User: The target is mitochondrial rRNA methyltransferase 1 from Passeriformes, possibly just one domain of it.

Target sequence: GSEILFGISPCSLALTQSRRDLFRLFLKQSSGPRRLVTSELVLQATARGVPVHHVPRRELDALCKGHVHQGVCLEASPLCYKSLEEDEQPDVGDEESTKRQLIWLVLEQIQDPMNLGALLRSAYFLGVDRVVTSQRNSCPLTPTVSKASAGVMEVFDVYSTDDLQSFLK

Starting binder sequence: MRKYTDAEIAEVEAFLEALRSSGPGKGYLVAPDPDDPDGKNTRTFEISDVSPDQPEEVLEFVRFMLRRLER

Backbone model:
Amino acid sequence: GSEILFGISPCSLALTQSRRDLFRLFLKQSSGPRRLVTSELVLQATARGVPVHHVPRRELDALCKGHVHQGVCLEASPLCYKSLEEDEQPDVGDEESTKRQLIWLVLEQIQDPMNLGALLRSAYFLGVDRVVTSQRNSCPLTPTVSKASAGVMEVFDVYSTDDLQSFLK
Amino acid sequence: MRKYTDAEIAEVEAFLEALRSSGPGKGYLVAPDPDDPDGKNTRTFEISDVSPDQPEEVLEFVRFMLRRLER
């Protein structure tokens, strides 16, 4: 499947990462104060083999369903939470002590995408290494969350688990 | 030297507000225990219990833990 990222920061950060399959970059046709940013986005997309489409503003408005896009949308595969249980397949030994050297943000019952985005942005600012939440969290990692995080969601590994209480021990 | 910049305090205030705005939502920081020189144990700080008048408690925890990690 695919989804539409919107906004300069979410799209730029997604283009610099290897976390998503990237399908098409859409840019507003007009010139203006965004010329340098637009040039950088084109270079990033071209380096990745991502087709660039210059389109009228109303096409961007339709792609983003009325969200603020800043003249930039990117079609990409969705991000999903990483399962904490599946990502833990180490040989016995130092893996557990390595994870204990990290700063984790643990979240429970954060269901509003705007609030999740704000929390991710602040965690990044404060230097938190990883985020984990309960698998029962119903807030998917949507483009709205990425935009609310100022794109930080694109560079953060966010985990889910069935057993958050074991993690908190 | 100032303890914390205006930007650091504002960011933590936004963080606490987003957490409180989440209704039953809770948040915790889990980080290496600074009193364990081998780094084998962790500490948990429940952000949800921080008084709205004292955002510096979050910064003190994070700054203390970051100094240990940057060593």

All structures and binding effects discussed here are predicted by computer rather than measured in a laboratory.

What does E11H do in the binder's first helix?

Expert: It is predicted to strengthen binding. Binder E11 forms a salt bridge with target R121, hydrogen-bonds to S122 and rests against F125. Histidine gives up the salt bridge but keeps the rest and adds a backbone hydrogen bond to S122, while binder A7 also reaches F125. A polar ring may suit this meeting of hydroxyl and aromatic groups. E11H becomes the template.

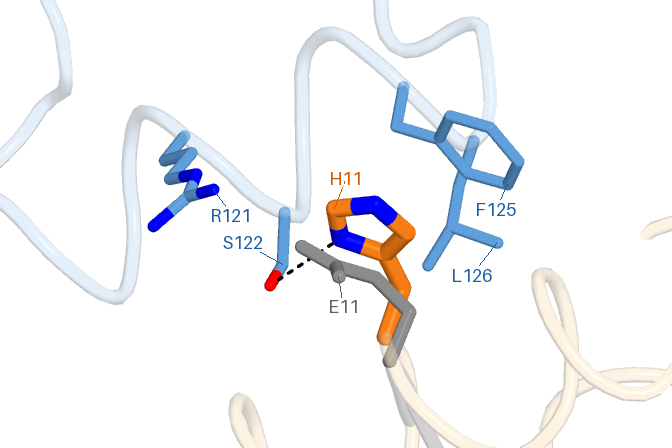
E11H near target R121, S122, F125 and L126, with the old side chain gray, the new one orange and target residues blue. Dashes in these pictures mark polar contacts in a single prediction; the discussion ignores those that don't recur across predictions.

User: What about F15R, one turn along that helix?

Expert: Predicted binding is sharply reduced, and the variant has no reliable bound position. Binder F15 sits among target L105, L119, S122 and A123. This largely nonpolar pocket probably cannot compensate for burying a charge.

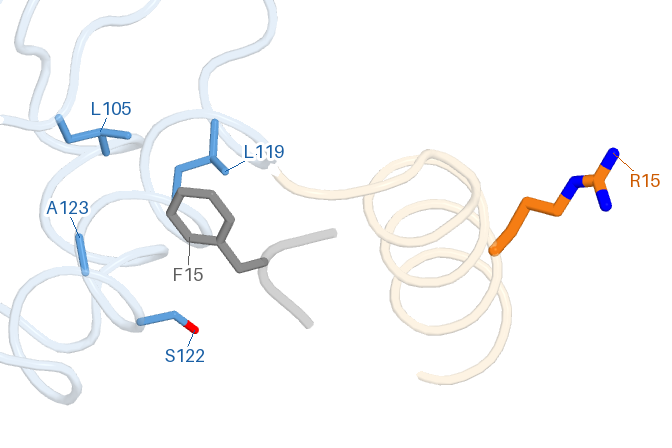
F15R laid onto the template's pose, with target L105, L119, S122 and A123.

User: How does E8R/A18N/V30A fare?

Expert: It is predicted to destabilize the complex greatly. In the first helix, R8 only grazes target F125, much like E8, and N18 keeps alanine's contact with L119 but loses N115. In the first strand, A30 retains the backbone pairing with target W104. Binder H11 also loses its hydrogen bonds to S122, which may matter, but no single substitution can be blamed.

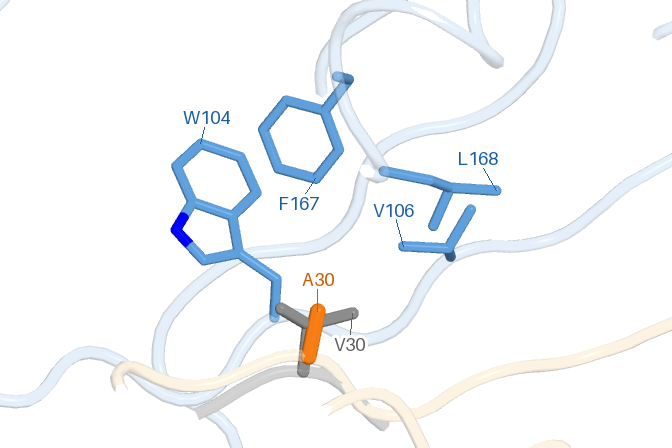
V30A beside target W104, V106, F167 and L168.

User: And L19A/V30T/P32F?

Expert: Predicted binding falls steeply. Binder T30 adds side-chain contact with target W104, and F32 trades proline's contact with Q101 for L102 and W104, including backbone pairing with L102. In the first helix, however, A19 hardly reaches target L119, which leucine covers, and binder A7, A18 and P24 lose contacts. Gains along the strand may not make up for a looser helix.

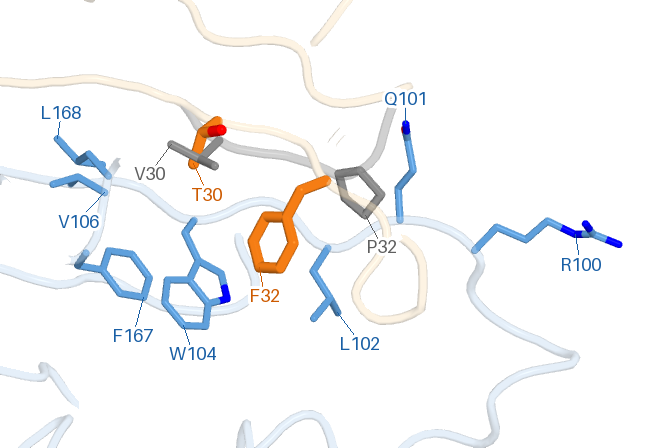
V30T and P32F with target Q101, L102, W104 and their neighbors.

User: What happens with L19I/T42K/E70R?

Expert: Predicted binding is improved, and this becomes the template. Binder I19 preserves the nonpolar contact with target L119. The other two positions previously had no steady partner. Now K42, in the second strand, hydrogen-bonds to the backbone of target F167, and R70, near the binder's end, forms a salt bridge with D129. These polar links plausibly help, though none of the substitutions is tested alone.

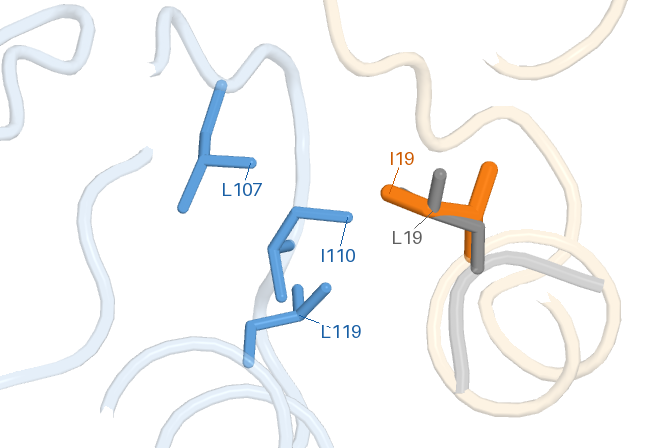
L19I near target L107, I110 and L119.

User: What does H11E/P24G/K26R do?

Expert: Predicted binding is essentially unchanged, so the template stays. Binder E11 recovers the salt bridge with target R121 but loses the backbone hydrogen bond to S122. In the loop, G24 only brushes target Q109, where proline rests, and R26 keeps the first strand's backbone pairing with E108. Histidine at position 11 therefore seems dispensable in this combination.

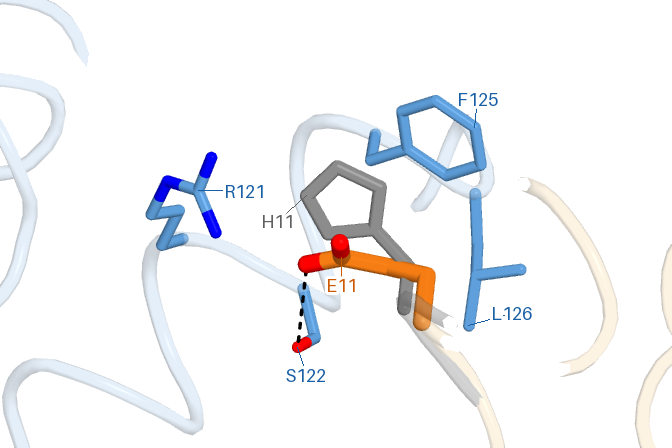
H11E beside target R121, S122, F125 and L126.

User: How about T44I, in the second strand?

Expert: It makes little difference to predicted binding and is not kept. Binder T44 just skims target L168, whereas isoleucine settles against it. The nonpolar match is reasonable, but the contact may be too peripheral to matter.

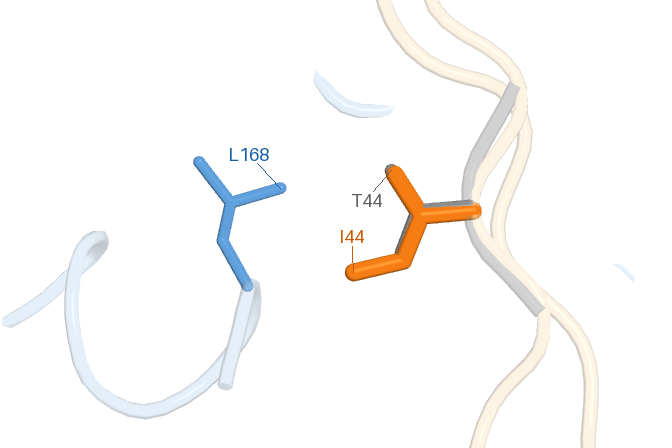
T44I next to target L168.

User: And E8Q, early in the first helix?

Expert: This is predicted to weaken binding. Binder E8 lies against target F125, while glutamine only brushes F125 and L126. That loosening may contribute, but the two side chains are similar in size, and the contacts do not show why the charge should matter.

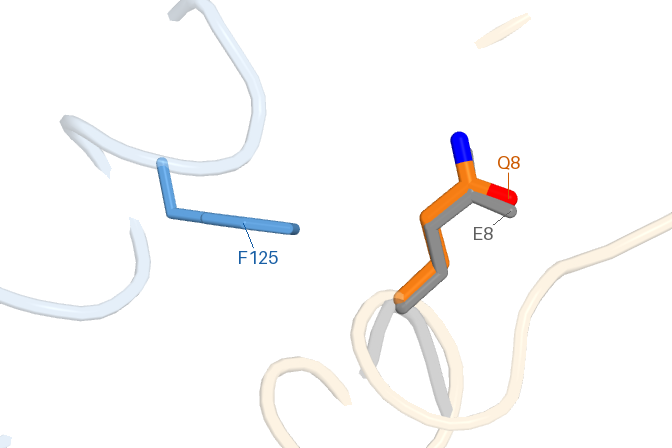
E8Q next to target F125.

User: What is the effect of V30F/I47W/L59K?

Expert: The complex is predicted to be much less stable. Binder F30 keeps its backbone pairing and its contact with target F167, but trades V106 for the side chain of W104. In a loop, W47 reaches target L107, while K59 in the second helix loses leucine's faint touch on L126. Binder Y28 also loses its hydrogen bond to E108, and A18 and P24 lose contacts. The bulky rings may disturb the fit around them.

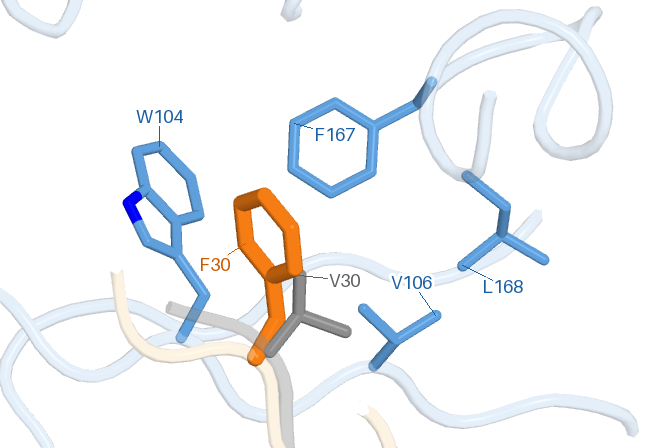
V30F among target W104, V106, F167 and L168.

User: What about N41K, in the loop before the second strand?

Expert: Predicted binding stays about the same. Neither side chain makes steady contact with the target, so the added charge has no evident partner. The template keeps N41.

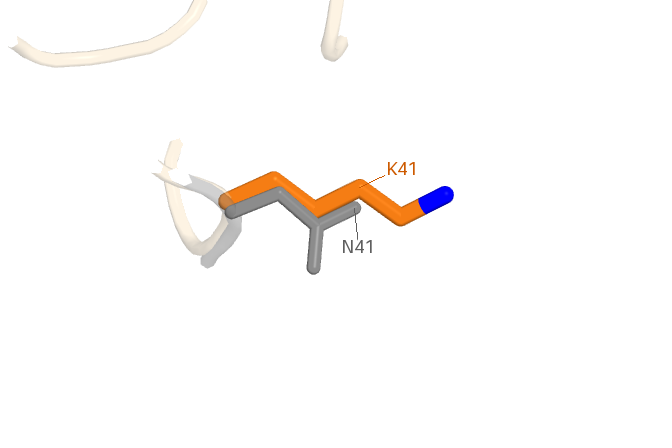
N41K, with no target residue close enough to be drawn.

User: How does E8K/A14E/G27R turn out?

Expert: Predicted binding is reduced. Binder K8 loses contact with target F125, and E14, like alanine, scarcely meets S122. In the first strand, R27 reaches beyond glycine to lie against target L107 and hydrogen-bond to the backbone of Q109. But the binder shifts, and H11 loses its hold on S122, which may outweigh those gains.

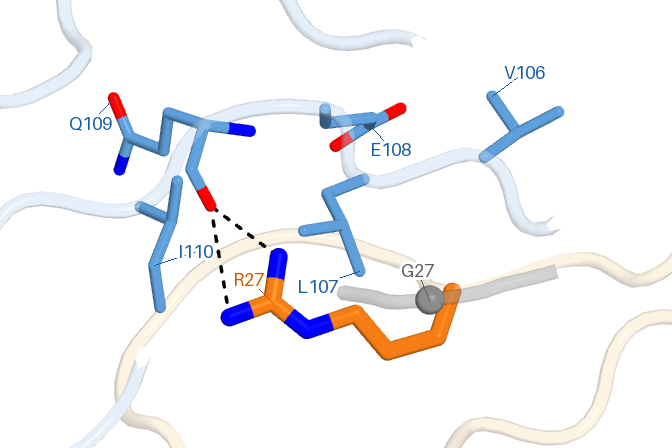
G27R alongside target residues V106 to I110.

User: What does Y28E/L29I/L66F do?

Expert: It is predicted to weaken binding severely. Binder Y28, in the first strand, covers target V106, E108 and L168 and hydrogen-bonds to E108. Glutamate retains only the backbone pairing with V106 and brings a negative charge close to E108, a likely source of repulsion. Binder I29 still meets target L105, but F66 in the second helix loses leucine's contact with I103. Binder V30 and K42 also let go of F167.

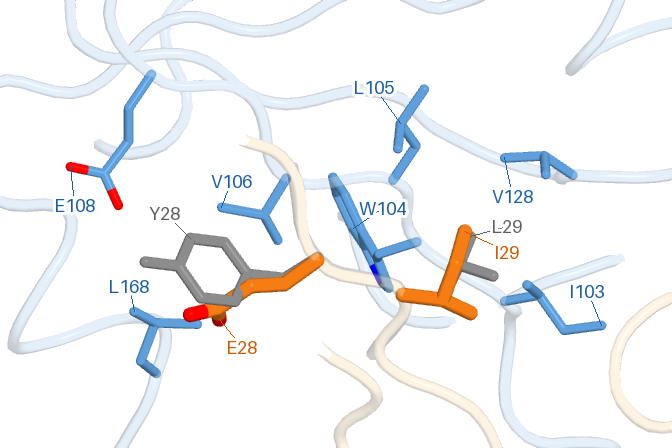
Y28E and L29I with target L105, V106, E108, L168 and nearby residues.

User: And S22T/Y28E/K42E?

Expert: Here too, predicted binding is greatly reduced. At the end of the first helix, T22 replaces serine's hydrogen bond to target N115 with simple contact against N115 and I110. Binder E28 touches V106 but loses E108 and L168, and E42 drops the hydrogen bond to F167. Both Y28E variants fare badly, suggesting that the tyrosine matters, although each carries other substitutions.

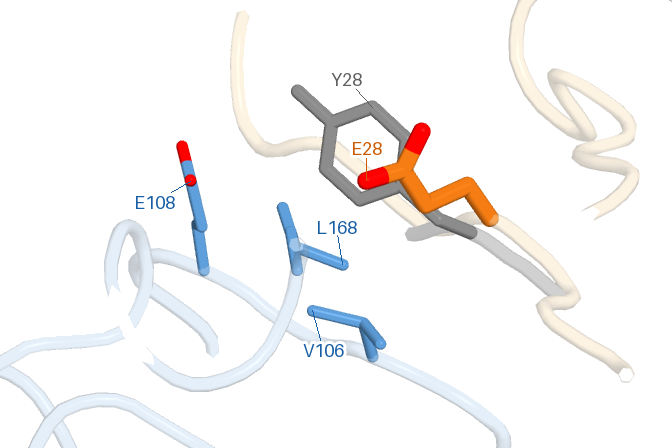
Y28E near target V106, E108 and L168.

User: What about K26R alone?

Expert: Predicted binding is effectively unchanged, and the template stays. Either residue pairs with target E108 backbone to backbone, an interaction that does not call for one particular basic side chain.

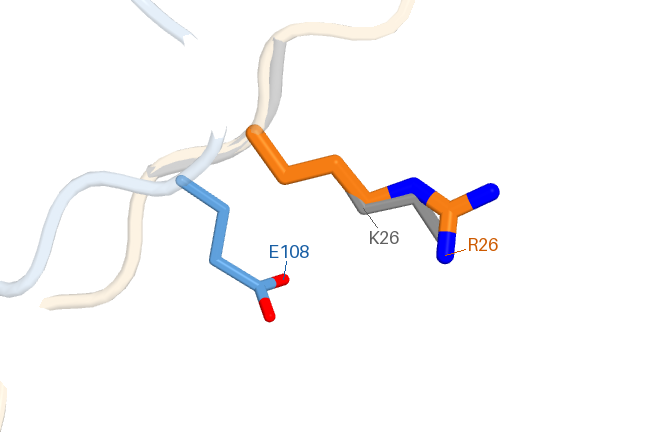
K26R beside target E108.

User: How does F15Y compare with the template?

Expert: It is predicted to destabilize the complex. Binder Y15 still contacts target L105, L119 and S122, but loses A123. Its hydroxyl gains no hydrogen bond to the target. Together with F15R, this suggests that the pocket prefers a wholly nonpolar side chain.

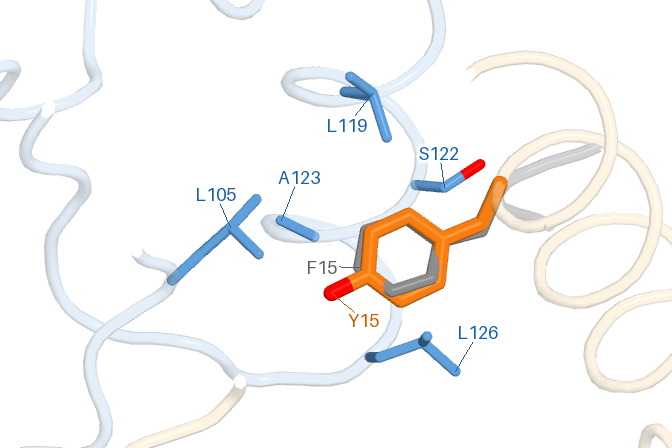
F15Y among target L105, L119, S122, A123 and L126.

User: What happens with V12P/K26E/P32D?

Expert: Predicted binding drops sharply. Binder P12 loses valine's contact with target L126, and proline may distort the first helix. Binder E26 loses the backbone pairing with target E108, perhaps through charge repulsion, while D32 exchanges contact with Q101 for backbone pairing with L102. The binder shifts and H11 comes away from S122, so there are several possible causes.

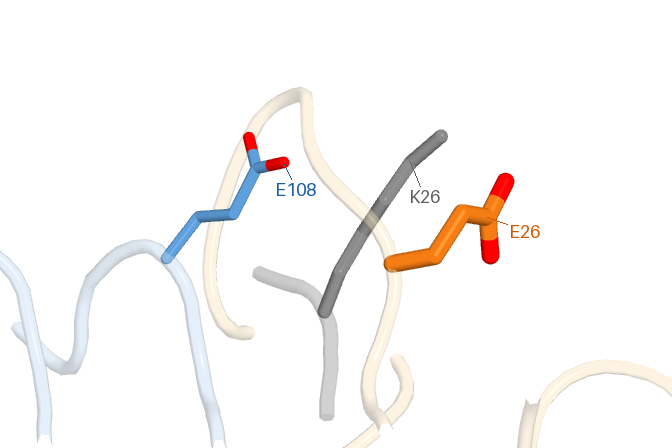
K26E beside target E108.

User: What does K26R/V62L/L66Q do?

Expert: It is predicted to strengthen binding and becomes the template. In the second helix, V62 only grazes target I103 and L126, whereas the longer leucine nestles against both and V128. Binder Q66 keeps the contact with I103 and adds hydrogen bonds to the backbone of L126 and G127, and binder R63 now bonds to the L126 backbone too. R26 pairs with E108 as before. Since K26R alone is neutral, the gain probably comes from the helix substitutions, whose shares cannot be separated.

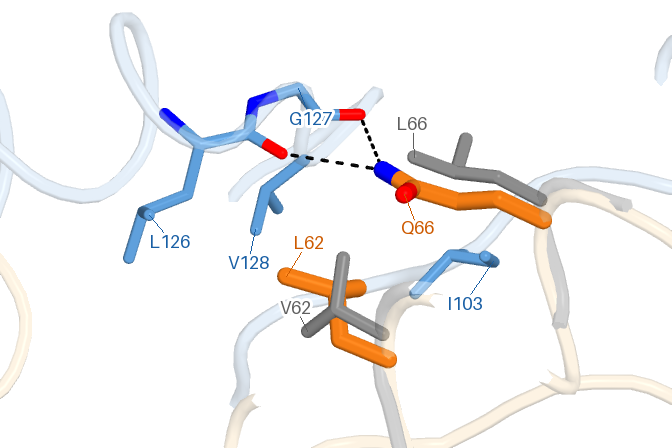
L66Q and V62L with target I103, L126, G127 and V128.

User: And G27S/L29F/R70Y?

Expert: There is no appreciable change in predicted binding, so the template stays. Binder S27, like glycine, only skims target V106 and L107, while F29 keeps L105 and adds V128. Binder Y70 meets target I103 and hydrogen-bonds to D129, replacing arginine's salt bridge there and its bond to the G127 backbone. Binder Y28 loses its hydrogen bond to E108. Gains and losses may roughly cancel.

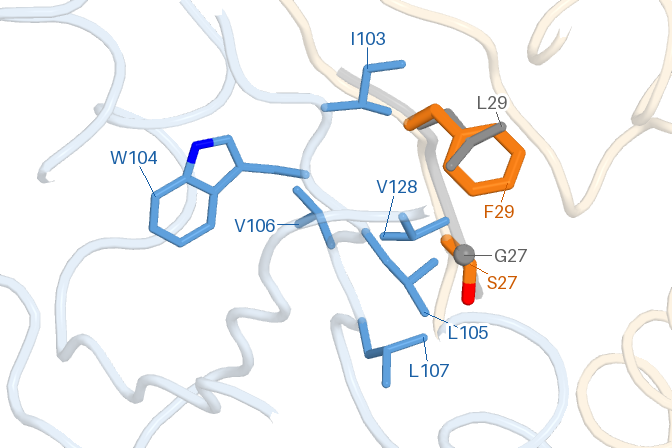
L29F and G27S with target residues I103 to L107 and V128.

User: Which design is best overall?

Expert: The one carrying E11H/L19I/K26R/T42K/V62L/L66Q/E70R. Its predicted binding is much stronger than that of the starting binder, and its interface is modelled with confidence.

Final binder sequence: MRKYTDAEIAHVEAFLEAIRSSGPGRGYLVAPDPDDPDGKNKRTFEISDVSPDQPEEVLEFLRFMQRRLRR

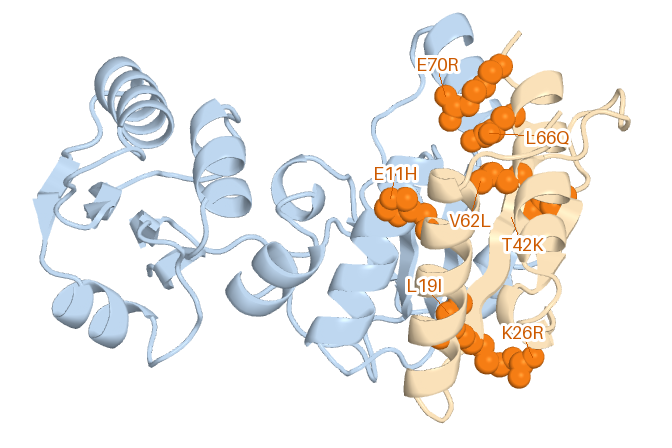
The whole final complex, with the target pale blue, the binder pale orange and side chains that differ from the start as orange spheres.

User: What does this target want from a binder?

Expert: The predictions favor a first helix with a nonpolar face against target L119, A123 and L126. Binder F15 is the clearest preference, supported by aliphatic side chains at positions 12 and 19. Polar residues border that face, with H11 bonding to target S122, and S21 and S22 to N115. Glutamate is favored over glutamine at binder position 8.

They also favor a strand whose backbone, at binder positions 26, 28 and 30, pairs with target E108, V106 and W104. Lysine or arginine suits position 26, tyrosine 28, a hydrophobic residue 29 and valine 30.

In the second helix, the favored combination is leucine at 62, against target I103, L126 and V128, and glutamine at 66, bonding to the backbone of L126 and G127. Hydrogen-bond donors at binder positions 42 and 70 reach the target's F167 backbone and D129, while the substitutions tried at 41 and 44 add nothing evident.

The predictions argue most directly against a charge or hydroxyl at binder position 15. With less certainty, because these come in combinations, they disfavor acidic residues at 26 or 28 near target E108, proline at 12, alanine at 19, and new contacts gained at the cost of the first helix's existing fit.